# Reshaping a minibinder for a haloarchaeal copper protein

A histidine on an exposed loop is the landmark of this site. It belongs to a plastocyanin/azurin family copper-binding protein from Haloglomus, and in this family a histidine in such a loop typically helps hold the copper. Around it lie a proline, a short helix with two leucines, a phenylalanine on a neighbouring strand, and several acidic loop residues. The site is therefore part greasy and part negatively charged.

Every structure and every binding effect below is computed, not measured, and whether any of these designs really binds is unknown.

Target sequence: MERPTRTDRRGFLTRAAGVGTLAGLAGCLGLGGGSGGEGYGDHFADVEDAGEPVDATGEAAVTVAVGAGDGFDFDPIKMDVSPGTTITWEWTGNGGQHVVDFEDRNWESSYSKRAGHTYERTVQQAGYYKYFCEPHLSLGMKGGFRVVE

Starting binder, a 92-residue minibinder: MSKEERIYKYLKESLIKYVKSKKKVKVDDFWISVKELSDGKIRIKVTVRDKGKLSRKELKELFKEVHDGLSKYYADDEELTFFIEINYREED

In silico complex, binder last:
Amino acid sequence: MERPTRTDRRGFLTRAAGVGTLAGLAGCLGLGGGSGGEGYGDHFADVEDAGEPVDATGEAAVTVAVGAGDGFDFDPIKMDVSPGTTITWEWTGNGGQHVVDFEDRNWESSYSKRAGHTYERTVQQAGYYKYFCEPHLSLGMKGGFRVVE
Amino acid sequence: MSKEERIYKYLKESLIKYVKSKKKVKVDDFWISVKELSDGKIRIKVTVRDKGKLSRKELKELFKEVHDGLSKYYADDEELTFFIEINYREED
Repeated sequence: MERPTRTDRRGFLTRAAGVGTLAGLAGCLGLGGGSGGEGYGDHFADVEDAGEPVDATGEAAVTVAVGAGDGFDFDPIKMDVSPGTTITWEWTGNGGQHVVDFEDRNWESSYSKRAGHTYERTVQQAGYYKYFCEPHLSLGMKGGFRVVE
Repeated sequence: MSKEERIYKYLKESLIKYVKSKKKVKVDDFWISVKELSDGKIRIKVTVRDKGKLSRKELKELFKEVHDGLSKYYADDEELTFFIEINYREED
């Protein structure tokens, strides 16, 4: 006769339903630095103008500028893509030497400062992918994409 | 003049110019270190007294000007890489 799972059931229903409902509401409210808190963890915490992900789902190919803005940004900073999208990082030639270096993966571009230099990946597995430019990490030169399902 | 000394001088002059445009910031609020590493890479450290003196956005503006000014002198050095390190510290 475990009718009132007191803390357990209320904790479960309140946590699951409350957490699920609050998590859903929190997700709907959107965080100031974009959705960088969920899925990206604290990756974009120091990137004040990261904004919302660009919706590139359904595109077969997309391009990310390396050395955008003052020369120390990826553009777009964040994006959503479909499984199988080919992503091309293209150097602008601004900001000096850059690299696309992935967190938690064994993926790293060559270093280059040359306008028109490229690095390319085609990505199937759903999830969040985080990368950065090590020379400019203290300036917040970070990027990411989500492969949706 | 060594690469380190040229970069340091240019960065210091650029910082002084930038500081003159920002009335809340003094030259004594910054410490600059430029070091050529053993592999030829250049590490630029800027320590700022606190985050309220210079924001990340302001430092990006500064480094755009520094990079644009220095690229003229080092355009032919395909391997020259500036690693930028920003530190904030409490007043001692």

The histidine is target His136. The starting binder meets the site with its second helix and third strand, plus the loop before that strand. On the helix, Arg56 and Lys60 reach target Asp46, Asp73 and Leu139, while Phe63, Lys64 and His67 cover Phe72, Asp70 and the Gly95-Gly96 turn. On the strand, Thr81, Phe83, Ile84 and Ile86 run along Tyr111, Pro135, His136 and Ser138.

Each trial mutates the parent, the best design so far. A mutation is carried forward only if it is predicted to beat the parent; otherwise the parent stands.

## Trial 1: Ile84→Trp + Ile86→Thr

Basically, Ile84→Trp + Ile86→Thr is predicted to push binding sharply downward. Both residues sit on strand 3. In the parent, Ile84 bonds backbone to backbone with target Pro135, makes a backbone hydrogen bond to Ser138, and rests on His136 and Leu139. Ile86 also uses its backbone to bond Ser138 and lies against it. The model cannot place either new side chain reliably. Tryptophan is probably too bulky for this close-fitting strand, but the pair does not show which mutation does the harm.

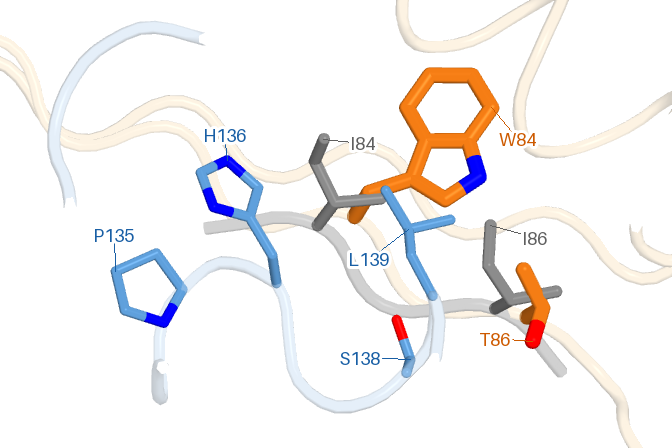
Close-up of Ile84→Trp + Ile86→Thr near target Pro135, His136, Ser138 and Leu139, with the old side chains in gray, the new ones in orange and the target's residues in blue. Each close-up shows one of several predicted models, with close polar atoms joined by dashes; the text follows the consensus of the predictions, so the two can differ.

## Trial 2: Leu80→Val + Ile86→Leu

Introducing Leu80→Val + Ile86→Leu will, by prediction, lower binding to the target by a wide margin. Leu80, in the loop before strand 3, only grazes target Gln97, while Ile86 holds Ser138 as before. Both replacements stay greasy, so lost hydrophobicity is an unlikely cause. A change of side-chain shape may be enough to disturb the fit, though the new positions are too uncertain to confirm it or to separate the two mutations.

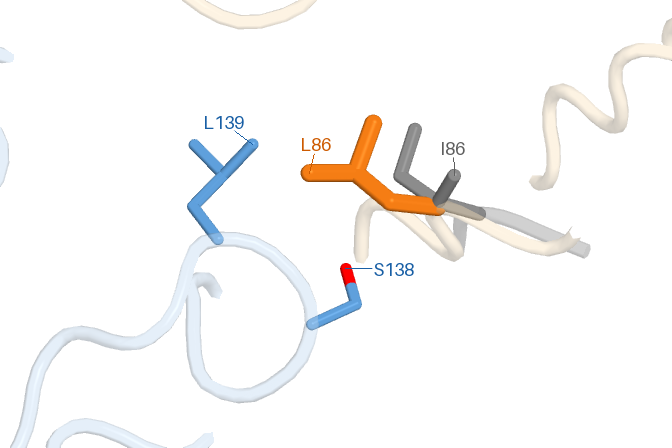
Close-up of Ile86→Leu with target Ser138 and Leu139.

## Trial 3: Glu78→Asp

Glu78→Asp in the binder, when compared with the parent, produces much looser predicted binding. Glu78 lies in the loop before strand 3, where its backbone hydrogen-bonds to target Gln97. Asp78 loses that bond and just brushes Lys113. Elsewhere, His67 trades its bond to the Gly96 backbone for one to His136, Lys64 gains contact with Phe72, and Ile84 no longer rests on Leu139. The charge is unchanged, so the shorter side chain is the likelier source of trouble.

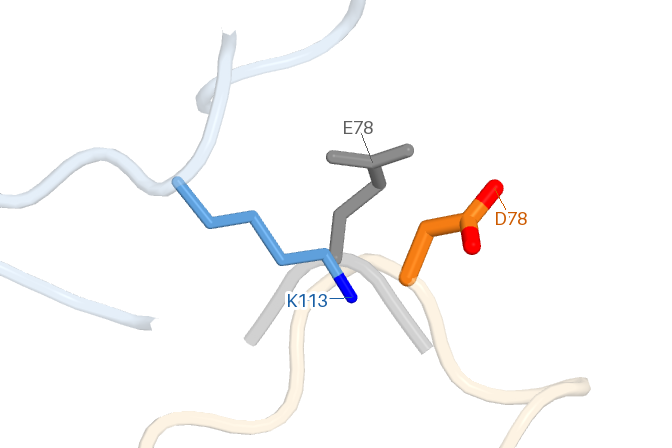
Close-up of Glu78→Asp with target Lys113.

## Trial 4: Glu85→Gln

Logged against the parent, Glu85→Gln comes out far worse in the predictions. Glu85 is on strand 3 and makes only glancing contact with target Ser138. Glutamine is almost the same size but neutral, which suggests that the negative charge matters here. The contacts show no partner for that charge, and the glutamine itself is not placed with confidence, so the cause stays open.

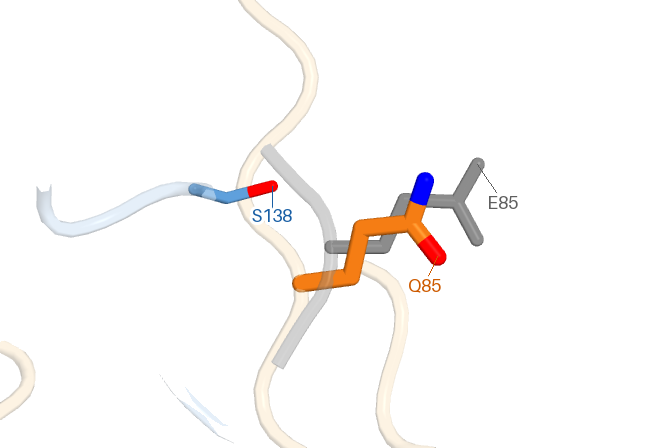
Close-up of Glu85→Gln, with the variant laid onto the earlier design's pose, and target Ser138.

## Trial 5: Asp77→Asn

For binding to the target, Asp77→Asn is predicted to be very harmful. Asp77 sits in the loop before strand 3, and its backbone hydrogen-bonds to target Lys113. Asparagine matches aspartate in size but carries no charge. The likely loss is a favourable attraction between the acid and the nearby lysine, although the model does not settle where Asn77 goes.

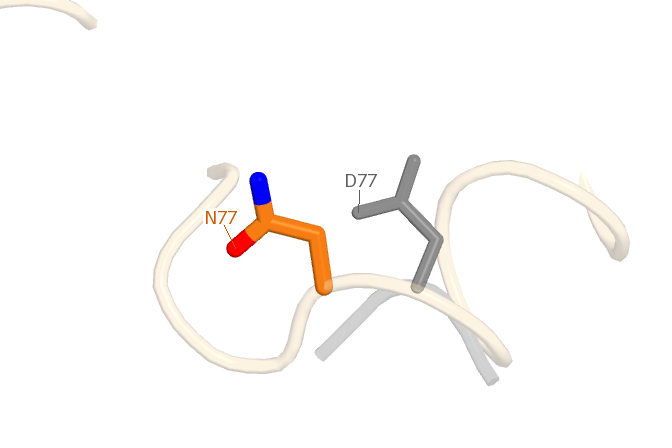
Close-up of Asp77→Asn, where no target residue is close enough to be drawn.

## Trial 6: Glu78→Asn

Basically, Glu78→Asn is expected to push binding steeply downward. Asn78 keeps the backbone hydrogen bond to target Gln97 that Glu78 makes in the parent, so the listed contacts do not explain the drop. Asparagine is neutral and aspartate is not, yet both fare badly here. What they share is being shorter than glutamate, so side-chain length may be what this position needs.

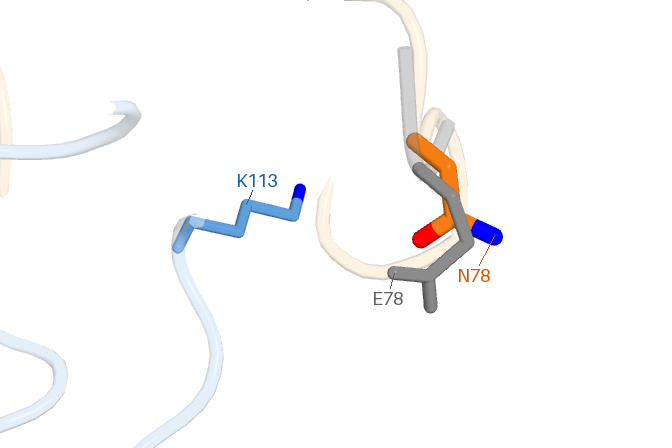
Close-up of Glu78→Asn, with the old binder laid onto the new pose, and target Lys113.

## Trial 7: Leu59→Gln + Leu80→Ala

Introducing Leu59→Gln + Leu80→Ala will, according to the model, greatly lower binding to the target. In the parent, Leu59 on helix 2 skims target Leu139, and Leu80 in the loop skims Gln97. Neither replacement has a dependable position. Both mutations remove greasy bulk, one by adding polarity and the other by shrinking the side chain, and that shared loss is a reasonable suspect. The blame cannot be divided between them.

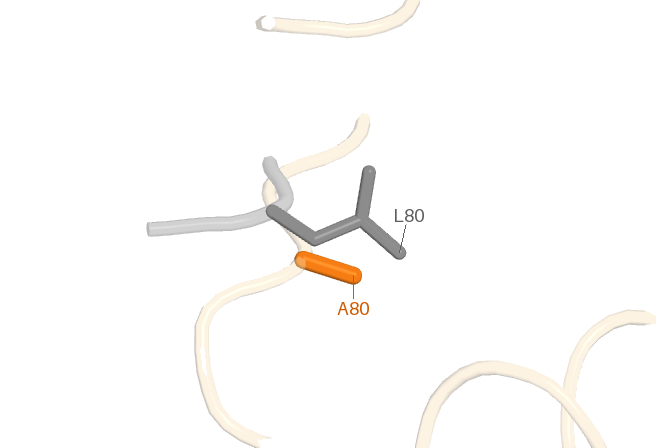
Close-up of Leu80→Ala, with the variant laid onto the earlier design's pose, where no target residue is close enough to be drawn.

## Trial 8: Lys60→Met

Lys60→Met in the binder, when compared with the parent, produces far looser modelled binding. Lys60 is on helix 2, where it lies over target Phe72 and Leu139 and forms a salt bridge with Asp73. Methionine is also long and could suit the greasy residues, but it has no charge to offer the acid. The missing positive charge is the likely reason, even though the model leaves Met60's own contacts unclear.

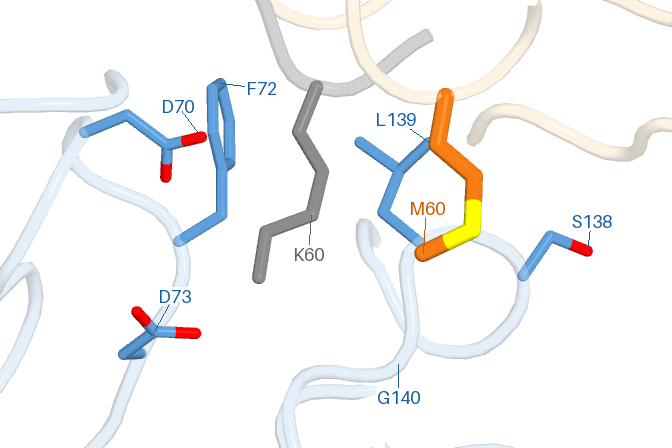
Close-up of Lys60→Met with target Asp70, Phe72, Asp73, Ser138, Leu139 and Gly140.

## Trial 9: Glu61→Asp + Phe83→Tyr

Logged against the parent, Glu61→Asp + Phe83→Tyr is much worse by prediction. Glu61, on helix 2, has slight contact with target Asp70. Phe83, on strand 3, is more engaged, lying against Tyr111, Glu134 and Pro135. Tyrosine keeps the aromatic ring but adds a polar hydroxyl, which may not suit this packed spot. Neither new side chain is clearly resolved, and the trial cannot tell the two mutations apart.

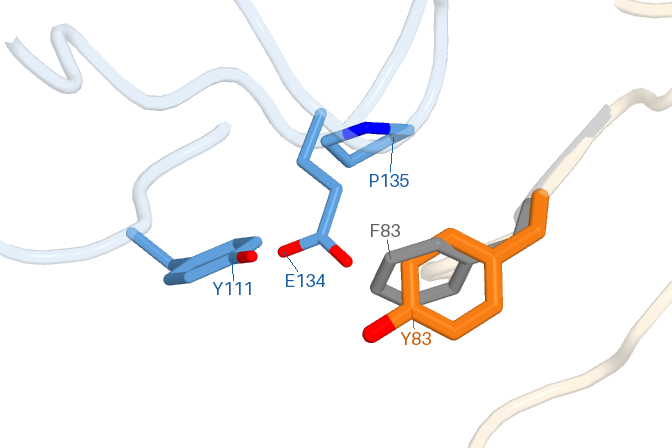
Close-up of Phe83→Tyr, with the variant laid onto the earlier design's pose, and target Tyr111, Glu134 and Pro135.

## Trial 10: Ala75→Arg

For binding to the target, Ala75→Arg is predicted to be severely harmful. Ala75 is a small loop residue that just meets target Lys113. Arginine brings both bulk and a positive charge next to that lysine, so repulsion between like charges is a plausible cause. The predicted structure does not fix the arginine well enough to show it.

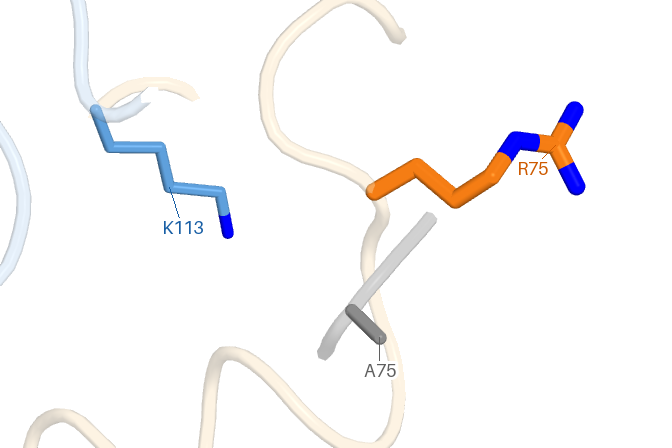
Close-up of Ala75→Arg with target Lys113.

## Trial 11: Arg56→Tyr

Basically, Arg56→Tyr is predicted to push binding upward, and Tyr56 is carried forward in the new parent. On helix 2, the Arg56 side chain hydrogen-bonds to the backbone of target Asp46 and rests on Leu139. Tyr56 instead lies against Asp46 and hydrogen-bonds to the backbone of Ser138. The binder also shifts. Lys60 gives up its salt bridge with Asp73 and bonds to the Asp46 backbone, while Lys64 gains a salt bridge with Asp70 and contact with Phe72. Phe63 leaves Phe72, and His67 leaves Gly95. The gain may owe as much to the better-placed lysines as to the tyrosine.

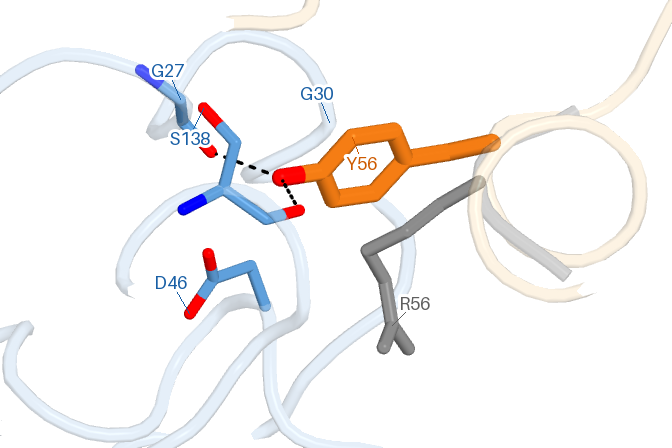
Close-up of Arg56→Tyr, with the old binder laid onto the new pose, and target Gly27, Gly30, Asp46 and Ser138.

## Trial 12: Asn87→Glu

Introducing Asn87→Glu will, in the model's estimate, strongly lower binding to the target. Asn87, near the end of strand 3, has a marginal contact with target Arg3. An acid might be expected to attract that arginine, but Glu87 settles on no lasting partner and the binder shifts. The contacts do not say why the penalty is so large.

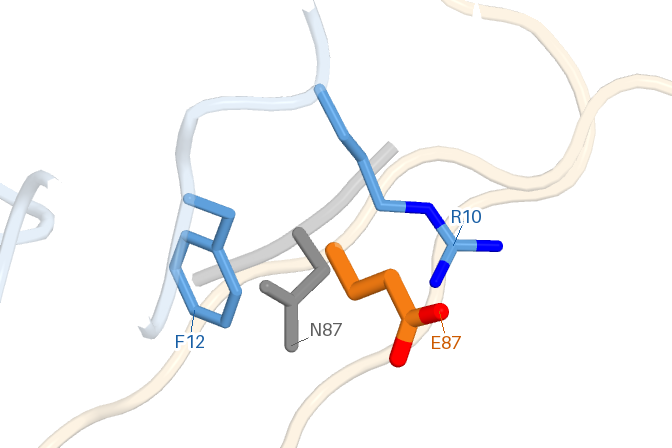
Close-up of Asn87→Glu, with the old binder laid onto the new pose, and target Arg10 and Phe12.

## Trial 13: Thr81→Val

Thr81→Val in the binder, when compared with the parent, produces much looser computed binding. Thr81 opens strand 3 and lies against target Gln97, Tyr111 and Pro135. Val81 touches the same three residues, although the binder moves. The two side chains are nearly identical in shape, so the lost hydroxyl is the natural suspect, but no listed contact shows what it was doing.

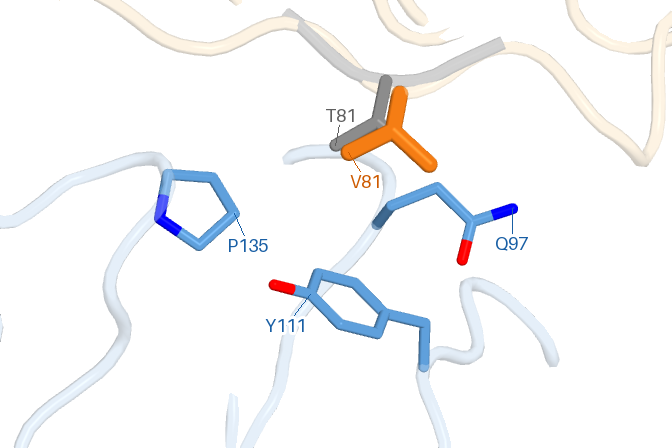
Close-up of Thr81→Val with target Gln97, Tyr111 and Pro135.

## Trial 14: Tyr88→Ala

Logged against the parent, Tyr88→Ala is predicted to be far worse. Tyr88, toward the end of strand 3, has no lasting contact with the target in the parent, so a lost interface contact cannot be the explanation. The mutation removes a large aromatic side chain, which may help support the binder itself. The model gives Ala88 no trustworthy position, so this remains a guess.

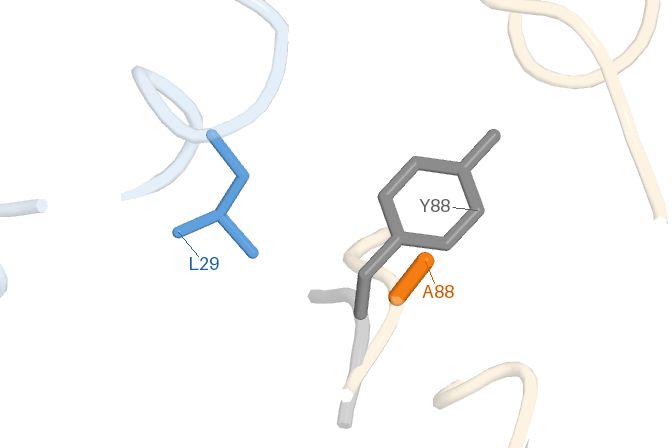
Close-up of Tyr88→Ala, with the variant laid onto the earlier design's pose, and target Leu29.

## Trial 15: Phe82→Ser + Ile86→Arg

For binding to the target, Phe82→Ser + Ile86→Arg is predicted to be highly detrimental. Phe82 lightly touches target Pro135 and His136 from strand 3, and Ile86 makes its usual backbone bond and side-chain contact with Ser138. Two greasy side chains become a small polar one and a long charged one, a poor match for strand positions that favour hydrophobic residues. The predicted positions are too vague to assign the loss to either mutation.

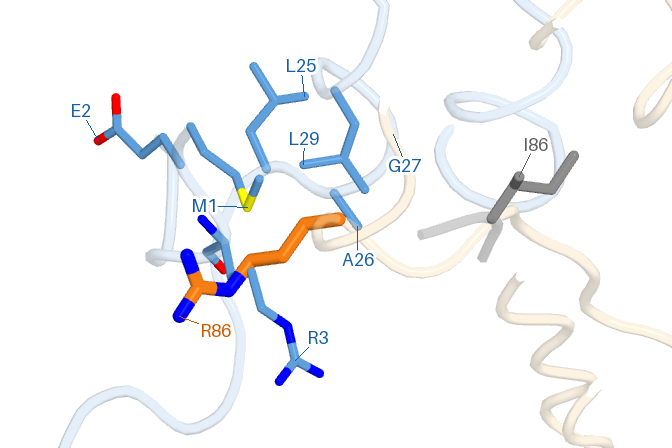
Close-up of Ile86→Arg, with the variant laid onto the earlier design's pose, and target Met1, Glu2, Arg3, Leu25, Ala26, Gly27 and Leu29.

## Trial 16: Tyr56→Phe + Lys60→His

Basically, Tyr56→Phe + Lys60→His is forecast to push binding far downward. In the parent, the Tyr56 side chain bonds to the backbone of target Ser138. Lys60 bonds to the Asp46 backbone, forms a salt bridge with Glu48 and rests on Leu139. Phenylalanine cannot make the hydroxyl's bond, and histidine is shorter and usually carries little charge. Weaker pairing with the acids is a likely contributor, but the new contacts are unresolved and the mutations came together.

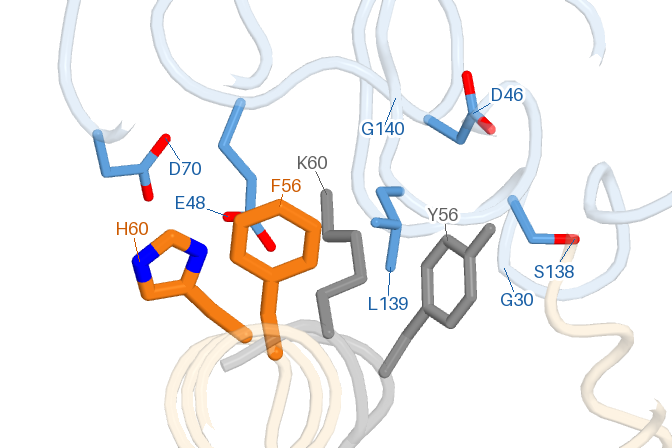
Close-up of Tyr56→Phe + Lys60→His, with the variant laid onto the earlier design's pose, and target Gly30, Asp46, Glu48, Asp70, Ser138, Leu139 and Gly140.

## Trial 17: Lys41→Ile

Introducing Lys41→Ile will, by prediction, markedly lower binding to the target. Lys41 is on strand 2 and has no stable target contact in the parent. Ile41 gains one, against target Arg9, as the binder shifts. An extra contact is evidently no guarantee of better predicted binding. A greasy side chain against a charged arginine is a weak match, which may be part of the reason.

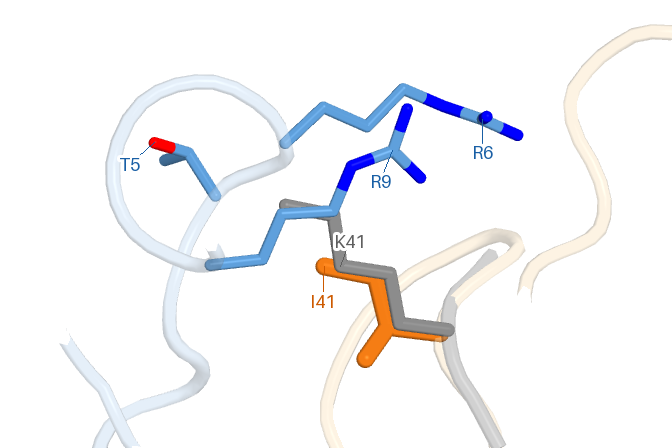
Close-up of Lys41→Ile, with the old binder laid onto the new pose, and target Thr5, Arg6 and Arg9.

## Trial 18: Tyr56→Ile + Lys60→Arg

Tyr56→Ile + Lys60→Arg in the binder, when compared with the parent, produces tighter predicted binding, and both mutations are kept. Ile56 has no steady contact with the target, so the bond from Tyr56 to Ser138 is gone. Arg60 takes over that role: its side chain hydrogen-bonds to the backbones of Asp46 and Ser138, forms a salt bridge with Asp46 and rests on Leu139. The binder shifts as well. Arginine can form several hydrogen bonds while keeping its positive charge, which probably helps, but Ile56 was never tested alone.

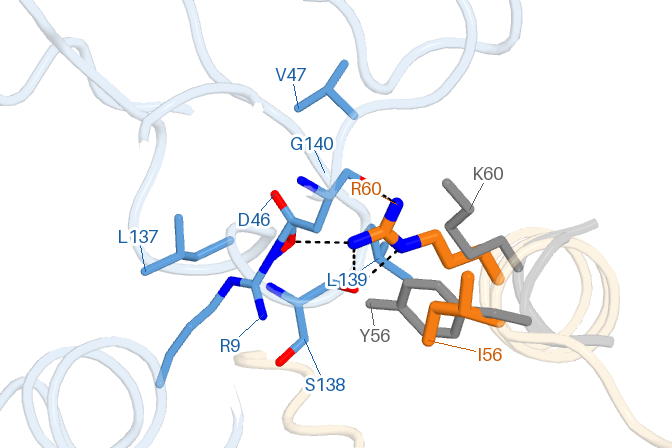
Close-up of Tyr56→Ile + Lys60→Arg with target Arg9, Asp46, Val47, Leu137, Ser138, Leu139 and Gly140.

## The best design and what this target wants

The design from Trial 18 is the overall best. It differs from the starting binder by Arg56→Ile and Lys60→Arg, and its predicted binding is far better than the start's.

Final binder: MSKEERIYKYLKESLIKYVKSKKKVKVDDFWISVKELSDGKIRIKVTVRDKGKLSIKELRELFKEVHDGLSKYYADDEELTFFIEINYREED

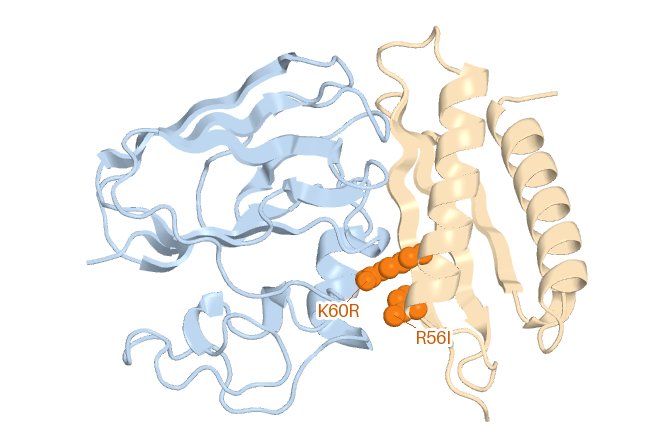
The whole final complex, with the target in pale blue, the binder in pale orange, and the side chains that differ from the start as orange spheres.

The predictions favor a binder that brings positive charge to the acidic edge of the site. Position 60 is the clearest case: it wants a long, positively charged side chain that reaches Asp46 and Ser138 while covering Leu139. Lysine serves and arginine appears to serve better, whereas methionine fails and histidine fails alongside a second mutation. Lys64, paired with Asp70 and resting on Phe72 and Leu139, fits the same pattern, as does His67, which bonds to His136, though neither was mutated. Position 56 is more tolerant: tyrosine improves on arginine, and isoleucine is accepted once arginine is at 60.

Strand 3 supplies the other half of the interface. Ile84 and Ile86 hold Pro135 and Ser138 largely through their backbones, and Phe83 covers Tyr111, Glu134 and Pro135. The predictions favor leaving these hydrophobic residues alone, although every test of them came in a pair. Thr81 is best kept as threonine, since even valine is costly.

In the loop before the strand, the predictions favor a small residue at 75, aspartate at 77 and full-length glutamate at 78. Above all, they advise against adding positive charge beside Lys113, removing it from position 60, or assuming that a residue with little target contact, such as Glu85 or Tyr88, can be changed freely.